# Substitutions in an antibody Fv modelled against a Caballeronia glutamine amidotransferase-related protein

Target (residues unprefixed): MPGGADMTRVAGQIEAARFGWLASIPVVGLCLGMQSMATAIARLALKSEEIGIKEAKPDARVASFEPIHVGKDGVLLHRSGLRPISLVPGSRIAAMLGAQASILCNHRYRLSPALEAPLATLGVTVSAHDETGSIADAIEADKHPFFAGMQGHPELSSRDGAPHPLLIAFLDAAAHRS

Starting Fv (heavy chain H: and light chain L:, each numbered sequentially): VH: QVQLVQSGAEVKKPGSSVKVSCKASGGSFGISPVSWVRQAPGQGLEWMGWIFPIFSHPNYAQKFQGRVIITADESSNTAYMELNSLKSEDTAVYYCAKPEEIYDDSIGYYYYTVLNIWGQGTMVTVSS VL: DIVLTQTPLSLPVSLGDQASISCRSSQSLQKGNSVYSLHWYLQKPGQSPKLLIYKASNRASGVPDRFSGSGSGTDFTLKISRVEAEDLGVYFCSQNYNPLWVTFGAGTKLELK

A model of the two together, with the target as the first chain:
């Protein structure tokens, strides 16, 4: 799944993630791609098409991604720049990125914490958080060939001369699909 | 501000069923799941399962699978727990509980994963 | 299932004492660097449980600063710096490491000597 800020593509990304999940096709998502993947799994787990990314569909009955924080003046907290993340020990993401990692963030919305349990019913877990544990920065599956996403680009500036570990893992899974 | 108000105590015979209600007051359940937790006299807390009331989607602890039915009625802002084929060991106080968002200017984030709102409890006594 | 073992099961104290309650998990509760899915509750006689500490060390709203939580991995501690009469009751630790499943410790009764 490609990442990006183009909200007009969100419905298609959600359906592509749903298809990849159901067909056991490798899926990777960054930023909005991760949000689309989590939304697809939440819809499957809760059997509802009324779950949506609030930034892309403000009238969604249930927000899969909600504001990180709404200030007293109504201004949304903007999590931007290179931010450290806390990786769950033993996760696929931790194996790819090592003990310490950072992501380049540019977002105002986080996975609704209430949806973590529904995701887990299908084997999709949050595998990285911000330093407080309040913002999900990665998701991954334990029973799928490859289903993993991150909220931001891990060390974007450091990958100019080397392939991104998450992308390498995705390509390996795609090569072994058949 | 949201309070969980449960139905009153019940005395039941073995083999019968009980249905306990949990109504949200001063607000709604929202998106958050509602859990059911029981406590036998002098014993610890035992989690039974949860429901997303907005979708009427339950999940059950293995121990209670097949005996418990957790439902919700969004229009009445009420969740229910029904326990069938009652035995004397089902004598307990039954609680509903849910998370609530925590706003903290110093940390600036919502917390939604911990059970911080509890109903008052419903005593269910099973005796012959 | 993740088993939480609390010690002691009974903790007699005098008012003004420091109290310390341990919770040991059968597996690590670490969700990231300094992120733990371990919580503490107080249940006073005849009342429902009330949240004291979430994510190992964060005090819930309205909880006095004499309560503190610490620990990592599998070993967690709740401390009360100066016990007051209103602190008497049963303390439970709880975990939700796998969001599907919540478990509780057996409880520690804090009572007057």
């Amino acid at each position: 799944m490609p990442g990006g800020a183009d909200m007009t593509r969100v419905a298609g990304q959600i359906e592509a993630a749903r298809f990849g999940w159901l067909a056991s096709i490798p899926v990777v998502g960054l930023c909005l791609g991760m949000q689309s993947m989590a939304t697809a799994i939440a819809r499957l787990a809760l059997k509802s098409e009324e779950i949506g990314i609030k930034e892309a569909k403000p009238d969604a009955r249930v927000a899969s991604f909600e504001p990180i924080h709404v200030g007293k003046d109504g201004v949304l907290l903007h999590r931007s720049g290179l931010r450290p993340i806390s990786l769950v020990p033993g996760s696929r993401i931790a194996a790819m990125l090592g003990a310490q990692a950072s992501i380049l963030c540019n977002h105002r919305y986080r996975l609704s914490p209430a949806l973590e349990a529904p995701l887990a019913t299908l084997g999709v877990t949050v595998s990285a958080h911000d330093e407080t544990g309040s913002i999900a920065d990665a998701i991954e599956a334990d029973k799928h060939p490859f289903f993993a996403g991150m909220q931001g680009h891990p060390e974007l500036s450091s990958r100019d001369g080397a392939p991104h570990p998450l992308l390498i893992a995705f390509l390996d899974a795609a090569a072994h699909r058949s | 501000q949201v309070q969980l108000v449960q139905s009153g105590a019940e005395v039941k015979k073995p083999g019968s069923s009980v249905k306990v209600s949990c109504k949200a007051s001063g607000g709604s359940f929202g998106i958050s799941p509602v859990s059911w937790v029981r406590q036998a006299p002098g014993q610890g807390l035992e989690w039974m399962g949860w429901i997303f009331p907005i979708f009427s989607h339950p999940n059950y602890a293995q121990k209670f699978q097949g005996r418990v039915i957790i439902t919700a009625d969004e229009s009445s802002n009420t969740a229910y727990m029904e326990l069938n084929s009652l035995k004397s060991e089902d004598t307990a106080v039954y609680y509903c509980a849910k998370p609530e968002e925590i706003y903290d200017d110093s940390i600036g984030y919502y917390y939604y994963t911990v059970l911080n709102i509890w109903g008052q409890g419903t005593m269910v006594t099973v005796s012959s | 299932d993740i088993v939480l073992t609390q010690t002691p099961l009974s903790l007699p104290v005098s008012l003004g004492d420091q109290a310390s309650i341990s919770c040991r998990s059968s597996q690590s509760l670490q969700k990231g660097n300094s992120v733990y899915s371990l919580h503490w509750y107080l249940q006073k006689p005849g009342q429902s449980p009330k949240l004291l500490i979430y994510k190992a060390s964060n005090r819930a709203s309205g909880v006095p600063d004499r309560f503190s939580g610490s620990g990592s991995g599998t070993d967690f501690t709740l401390k009360i710096s100066r016990v007051e009469a209103e602190d008497l009751g049963v303390y439970f630790c709880s975990q939700n490491y796998n969001p599907l499943w919540v478990t509780f410790g057996a409880g520690t009764k804090l009572e007057l000597k």

All structures and all gains, losses and neutral effects described here were computed, not measured.

## Design 1

Changing H:tyrosine 112 to leucine and L:glycine 32 to asparagine was predicted to weaken binding greatly, so the starting Fv remained the parent sequence. H:Tyr112 in CDR-H3 had rested on Pro113, while L:Gly32 in CDR-L1 had grazed Ser86 to Pro89. The variant could not be placed reliably on the target, leaving the cause unresolved.

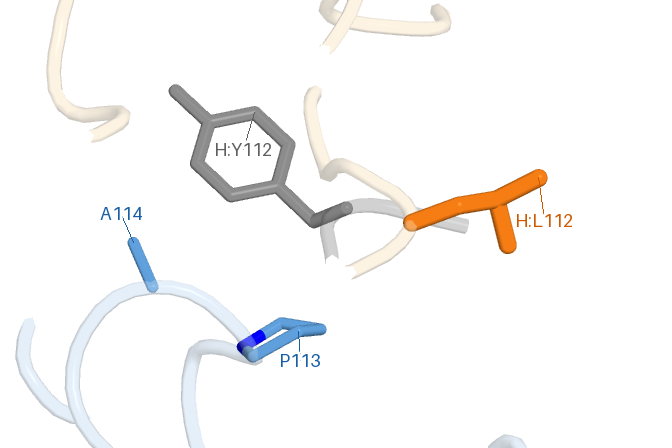
H:tyrosine 112 to leucine, overlaid on the earlier pose near Pro113 and Ala114, with the old side chain gray, the new orange and the target blue. Each close-up shows one of several predicted models, with close polar atoms joined by dashes; the text follows the consensus of the predictions, so the two can differ.

## Design 2

H:phenylalanine 52 to leucine, H:tyrosine 111 to threonine and H:tyrosine 112 to arginine came out ahead in the prediction and were carried forward. H:Arg112 kept the Pro113 contact and added a salt bridge to Glu66, which may have outweighed repulsion from nearby Arg110. H:Thr111 met Ser134, where tyrosine had no lasting contact. In CDR-H2, H:Leu52 retained Leu46 and Pro118 but lost Ala114.

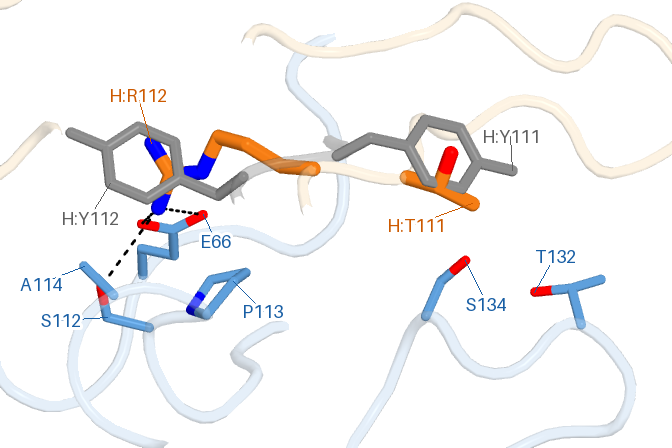
H:tyrosine 112 to arginine and H:tyrosine 111 to threonine, with Glu66, Pro113 and Ser134.

## Design 3

With H:proline 33 to leucine, L:asparagine 33 to isoleucine and L:valine 35 to isoleucine, the Fv was expected to be a stronger binder and became the parent sequence. L:Ile33 traded a backbone hydrogen bond to Ser86 for packing against Ala99 and Gln100. L:Ile35 extended its reach from Gly133 to Glu131 and Thr132, while H:Leu33 in CDR-H1 remained peripheral. Broader CDR-L1 packing plausibly helped.

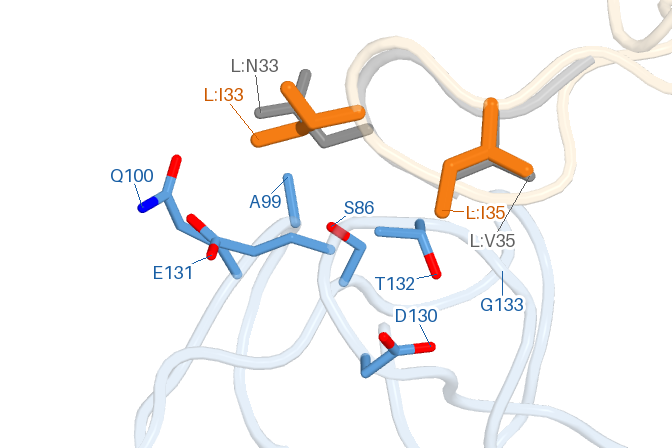
L:valine 35 to isoleucine and L:asparagine 33 to isoleucine, with Ala99, Gln100 and Glu131 to Gly133.

## Design 4

H:leucine 33 to phenylalanine, H:threonine 111 to tyrosine and H:arginine 112 to tyrosine came out far behind in the prediction and were discarded. H:Tyr112 still touched Pro113 but could not form the Glu66 salt bridge, and neither of the other rings gained a firm contact. This supported a role for the charge pair without isolating it.

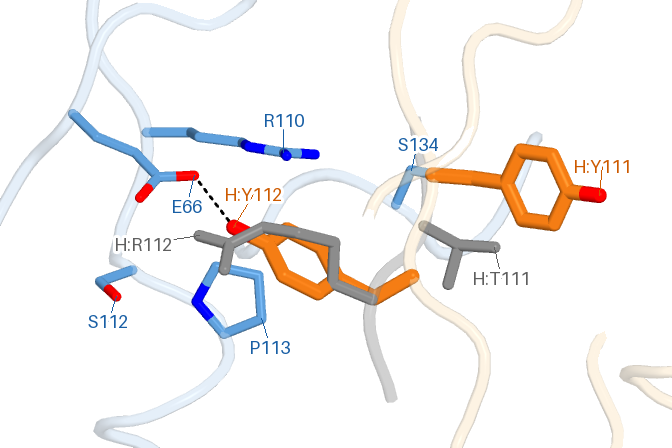
H:arginine 112 to tyrosine and H:threonine 111 to tyrosine, with Glu66, Pro113 and Ser134.

## Design 5

Combining H:isoleucine 54 to methionine, H:phenylalanine 55 to tyrosine and H:tyrosine 109 to aspartate was predicted to weaken binding, and the parent sequence stood. H:Met54 kept Val62 but lost its packing and backbone hydrogen bond with Arg61. H:Tyr55 preserved its neighbours. H:Asp109 exchanged broad packing across Ile68, Leu77, Asp130, Ser134 and Ile135 for a hydrogen bond to Ser134.

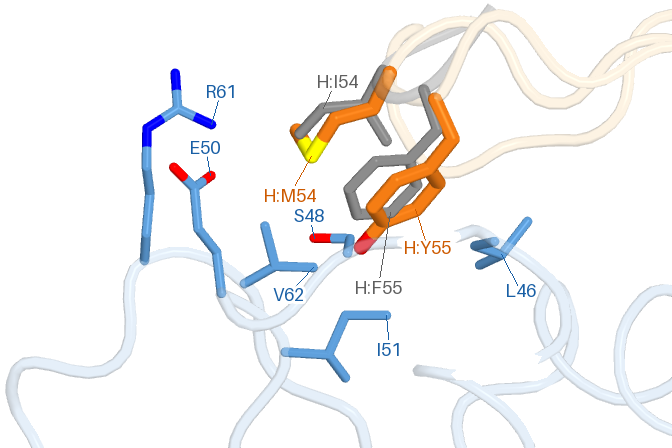
H:phenylalanine 55 to tyrosine and H:isoleucine 54 to methionine, with Leu46, Ile51, Arg61 and Val62.

## Design 6

The Fv carrying H:isoleucine 54 to glutamate and L:glycine 32 to phenylalanine was expected to be a much weaker binder and was dropped. Yet H:Glu54 formed a salt bridge with Arg61 in place of the backbone hydrogen bond, and L:Phe32 packed against Ile85, Ser86, Asp130 and Glu131. These gains did not explain the outcome; replacing glycine may have strained CDR-L1, where L:Gln30 lost Pro89.

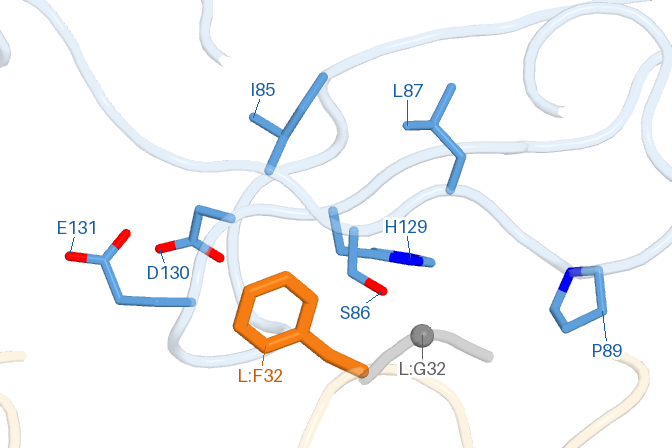
L:glycine 32 to phenylalanine, with Ile85, Ser86, Asp130 and Glu131.

## Design 7

H:leucine 52 to phenylalanine, H:isoleucine 54 to leucine and L:isoleucine 35 to methionine left predicted binding about the same and were not adopted. H:Phe52 added Val62 and Leu115 to its Leu46 contact. H:Leu54, however, kept only its packing on Arg61, and L:Met35 only Thr132. Gains and losses may have cancelled.

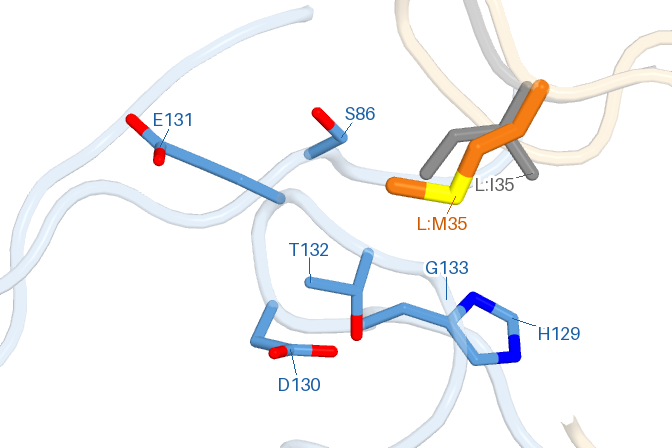
L:isoleucine 35 to methionine, with Glu131, Thr132 and Gly133.

## Design 8

The prediction put H:leucine 33 to valine, L:glutamine 30 to phenylalanine and L:lysine 55 to asparagine behind the parent sequence, which was retained. H:Val33 stayed peripheral, and L:Phe30 lay against Pro89 as glutamine had. In CDR-L2, L:Asn55 lost the hydrogen bond to the Thr132 backbone, probably because it lacked the reach of lysine.

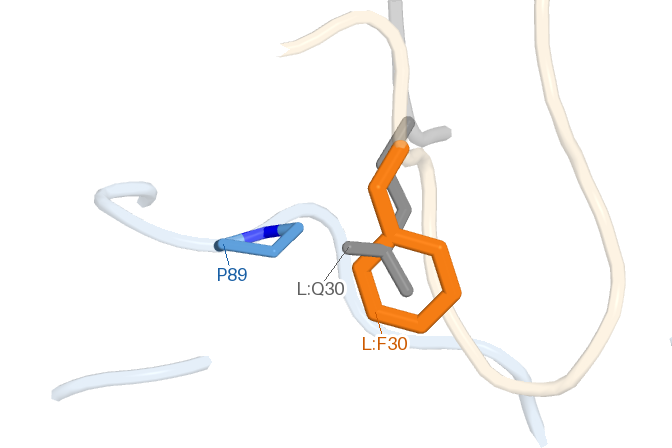
L:glutamine 30 to phenylalanine, beside Pro89.

## Design 9

H:leucine 33 to lysine, H:tyrosine 110 to phenylalanine and L:proline 99 to glutamate were predicted to weaken binding and were set aside. In CDR-L3, L:Glu99 still packed on Glu116 and Ala117 but brought a possibly repulsive negative charge beside Glu116. H:Phe110 kept His69 while losing the backbone hydrogen bond to Arg110, and H:Lys33 only brushed Ala117.

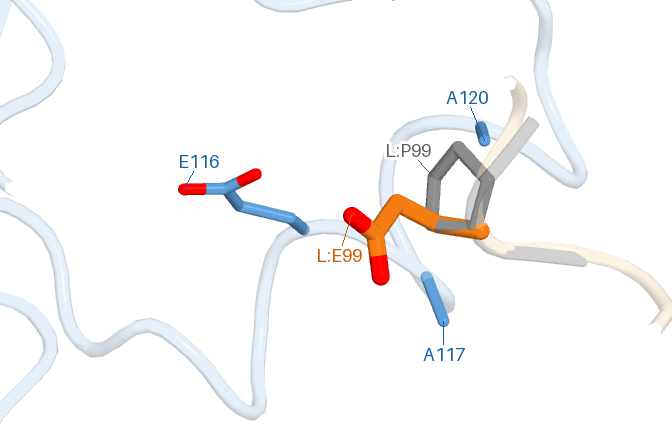
L:proline 99 to glutamate, with Glu116, Ala117 and Ala120.

## Design 10

After H:tryptophan 50 to methionine and L:glutamine 30 to leucine, the Fv was expected to be a far weaker binder, and the parent sequence was kept. H:Trp50 in CDR-H2 had packed on Ala117, and L:Gln30 on Pro89. Flexible methionine may have been a poor substitute for the broad indole ring, but no trustworthy pose emerged to test this.

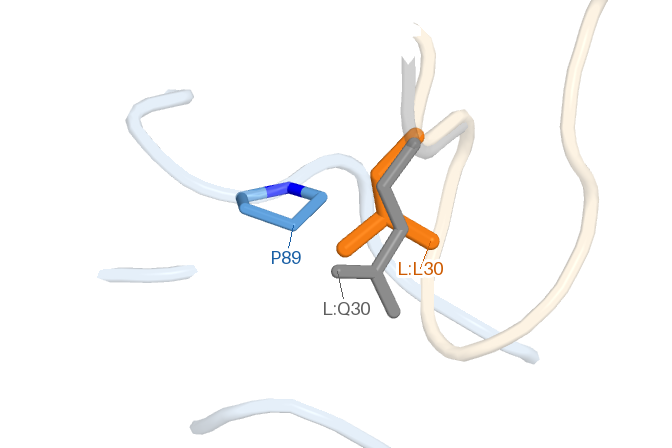
L:glutamine 30 to leucine, overlaid on the earlier pose beside Pro89.

## Design 11

H:tyrosine 109 to glutamine with L:leucine 100 to arginine came out roughly level in the prediction and was not taken further. H:Gln109 gave up the extensive aromatic packing and merely skimmed His69 and Leu77, while L:Arg100 in CDR-L3 preserved Ala120 and Thr121. New contacts elsewhere, including a salt bridge from H:Glu101 to Arg110, may have compensated.

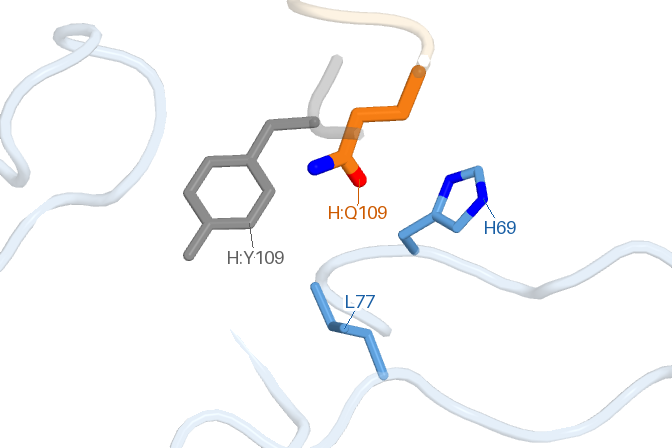
H:tyrosine 109 to glutamine near His69 and Leu77, with the old binder overlaid on the new pose.

## Design 12

Predicted binding was essentially unchanged by H:phenylalanine 55 to leucine, H:tyrosine 109 to arginine and L:isoleucine 33 to phenylalanine, so the parent sequence stayed. H:Arg109 replaced the tyrosine's packing with a Val70 contact and a salt bridge to Asp130, suggesting another way to occupy this site. H:Leu55 retained Leu46, Ser48, Ile51 and Val62 and added Glu50. L:Phe33 kept Gln100 but lost Ala99.

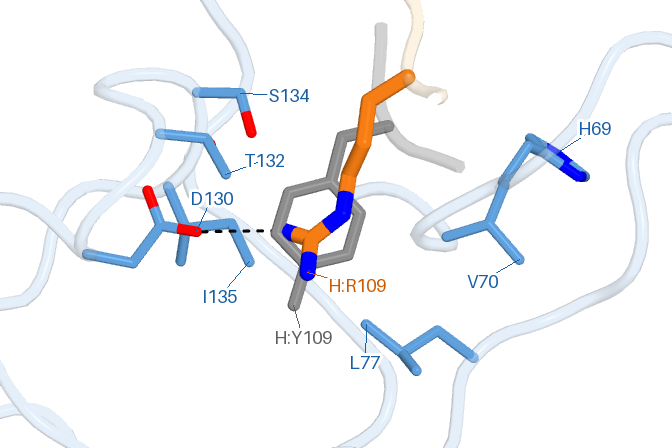
H:tyrosine 109 to arginine, with Val70, Leu77, Asp130 and Ile135.

## Design 13

H:isoleucine 54 to valine and H:tyrosine 110 to proline were predicted to strengthen binding, giving a new parent sequence. H:Val54 shed its packing on Arg61 but kept the backbone hydrogen bond and the Val62 contact. H:Pro110 added Ile68 while preserving His69 and the backbone hydrogen bond to Arg110. Proline may have stiffened CDR-H3 in a suitable shape, as neighbouring H:Tyr109 gained Arg79 and a backbone hydrogen bond to Ser134.

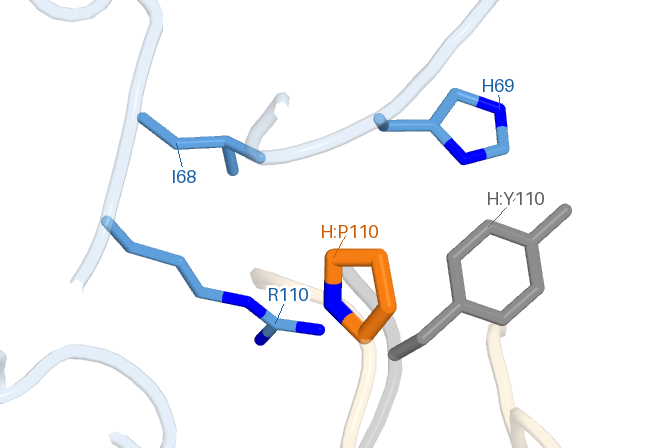
H:tyrosine 110 to proline, with Ile68, His69 and Arg110.

## Design 14

H:arginine 112 to isoleucine, L:lysine 31 to leucine and L:leucine 100 to tryptophan came out behind in the prediction and were not kept. H:Ile112 lost the Glu66 salt bridge, a hydrogen bond to Ser112 and the Pro113 packing, again suggesting that arginine suited this site. L:Trp100 lost Thr121. L:Leu31 added a backbone hydrogen bond to His129, apparently too little to compensate.

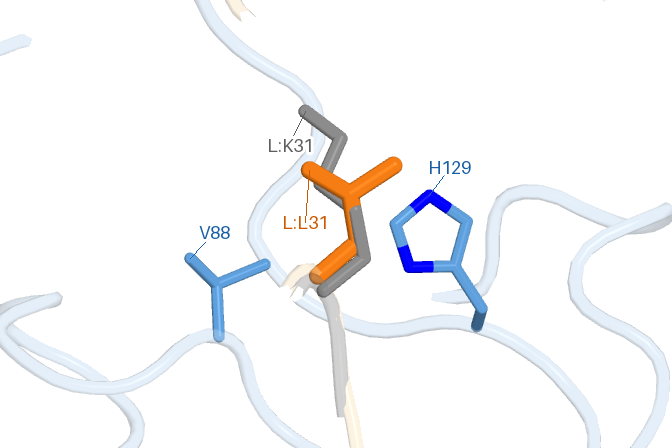
L:lysine 31 to leucine, with Val88 and His129.

## Design 15

The Fv with H:leucine 52 to methionine, H:phenylalanine 55 to methionine and L:glycine 32 to proline was expected to be a weaker binder and was rejected. H:Met52 added Ala114, Leu115 and Pro118, whereas H:Met55 lost Ile51. L:Pro32 packed against Ser86, His129 and Gly133, but L:Ile35 lost Glu131. The added packing brought no net predicted benefit, perhaps because CDR-L1 needed the backbone freedom of glycine.

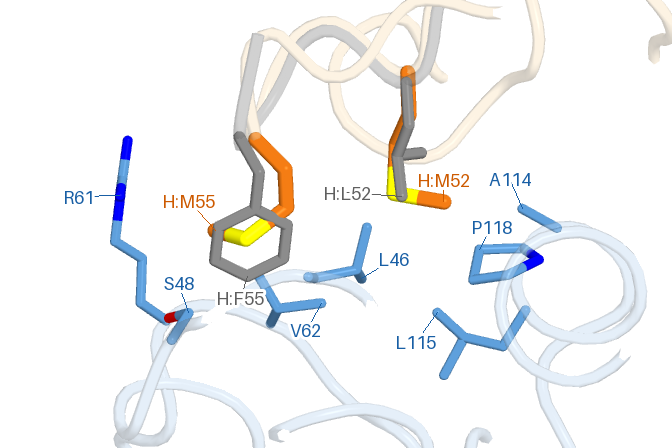
H:phenylalanine 55 to methionine and H:leucine 52 to methionine, with Leu46, Val62, Leu115 and Pro118.

## The resulting sequence and the target's preferences

Design 13, which included the substitutions of designs 2 and 3, was the best overall. It came out far ahead of the starting Fv in the prediction, with a confidently modelled interface.

Final Fv: VH: QVQLVQSGAEVKKPGSSVKVSCKASGGSFGISLVSWVRQAPGQGLEWMGWILPVFSHPNYAQKFQGRVIITADESSNTAYMELNSLKSEDTAVYYCAKPEEIYDDSIGYPTRTVLNIWGQGTMVTVSS VL: DIVLTQTPLSLPVSLGDQASISCRSSQSLQKGISIYSLHWYLQKPGQSPKLLIYKASNRASGVPDRFSGSGSGTDFTLKISRVEAEDLGVYFCSQNYNPLWVTFGAGTKLELK

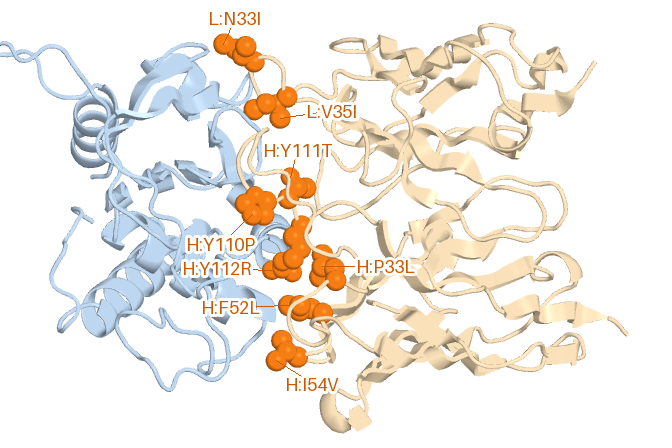
The final complex, with the target pale blue, the binder pale orange and side chains differing from the start as orange spheres.

Because substitutions were always made together, preferences at single positions remain inferences. In CDR-H3, the predictions favoured H:Arg112 paired with Glu66, small polar H:Thr111 beside Ser134, and rigid H:Pro110 against Ile68 and His69. H:Tyr109 packed broadly, although glutamine and arginine were tolerated in combination with other changes.

In CDR-H2, they favoured hydrophobic side chains: H:Trp50 on Ala117, H:Leu52 and H:Phe55 around Leu46, and compact H:Val54 on Val62, with its backbone bonded to Arg61. On the light chain, they favoured branched L:Ile33 and L:Ile35 against Ala99, Gln100 and the Glu131 to Gly133 loop, with L:Lys55 reaching that loop's backbone. L:Pro99 and L:Leu100 covered the helix from Glu116 to Thr121.

The predictions argued against replacing H:Arg112 with an uncharged residue, exchanging H:Trp50 for methionine, or placing acidic side chains at H:54, H:109 or L:99. Every design that replaced L:Gly32 also fell behind, even when the larger residue touched more of the target.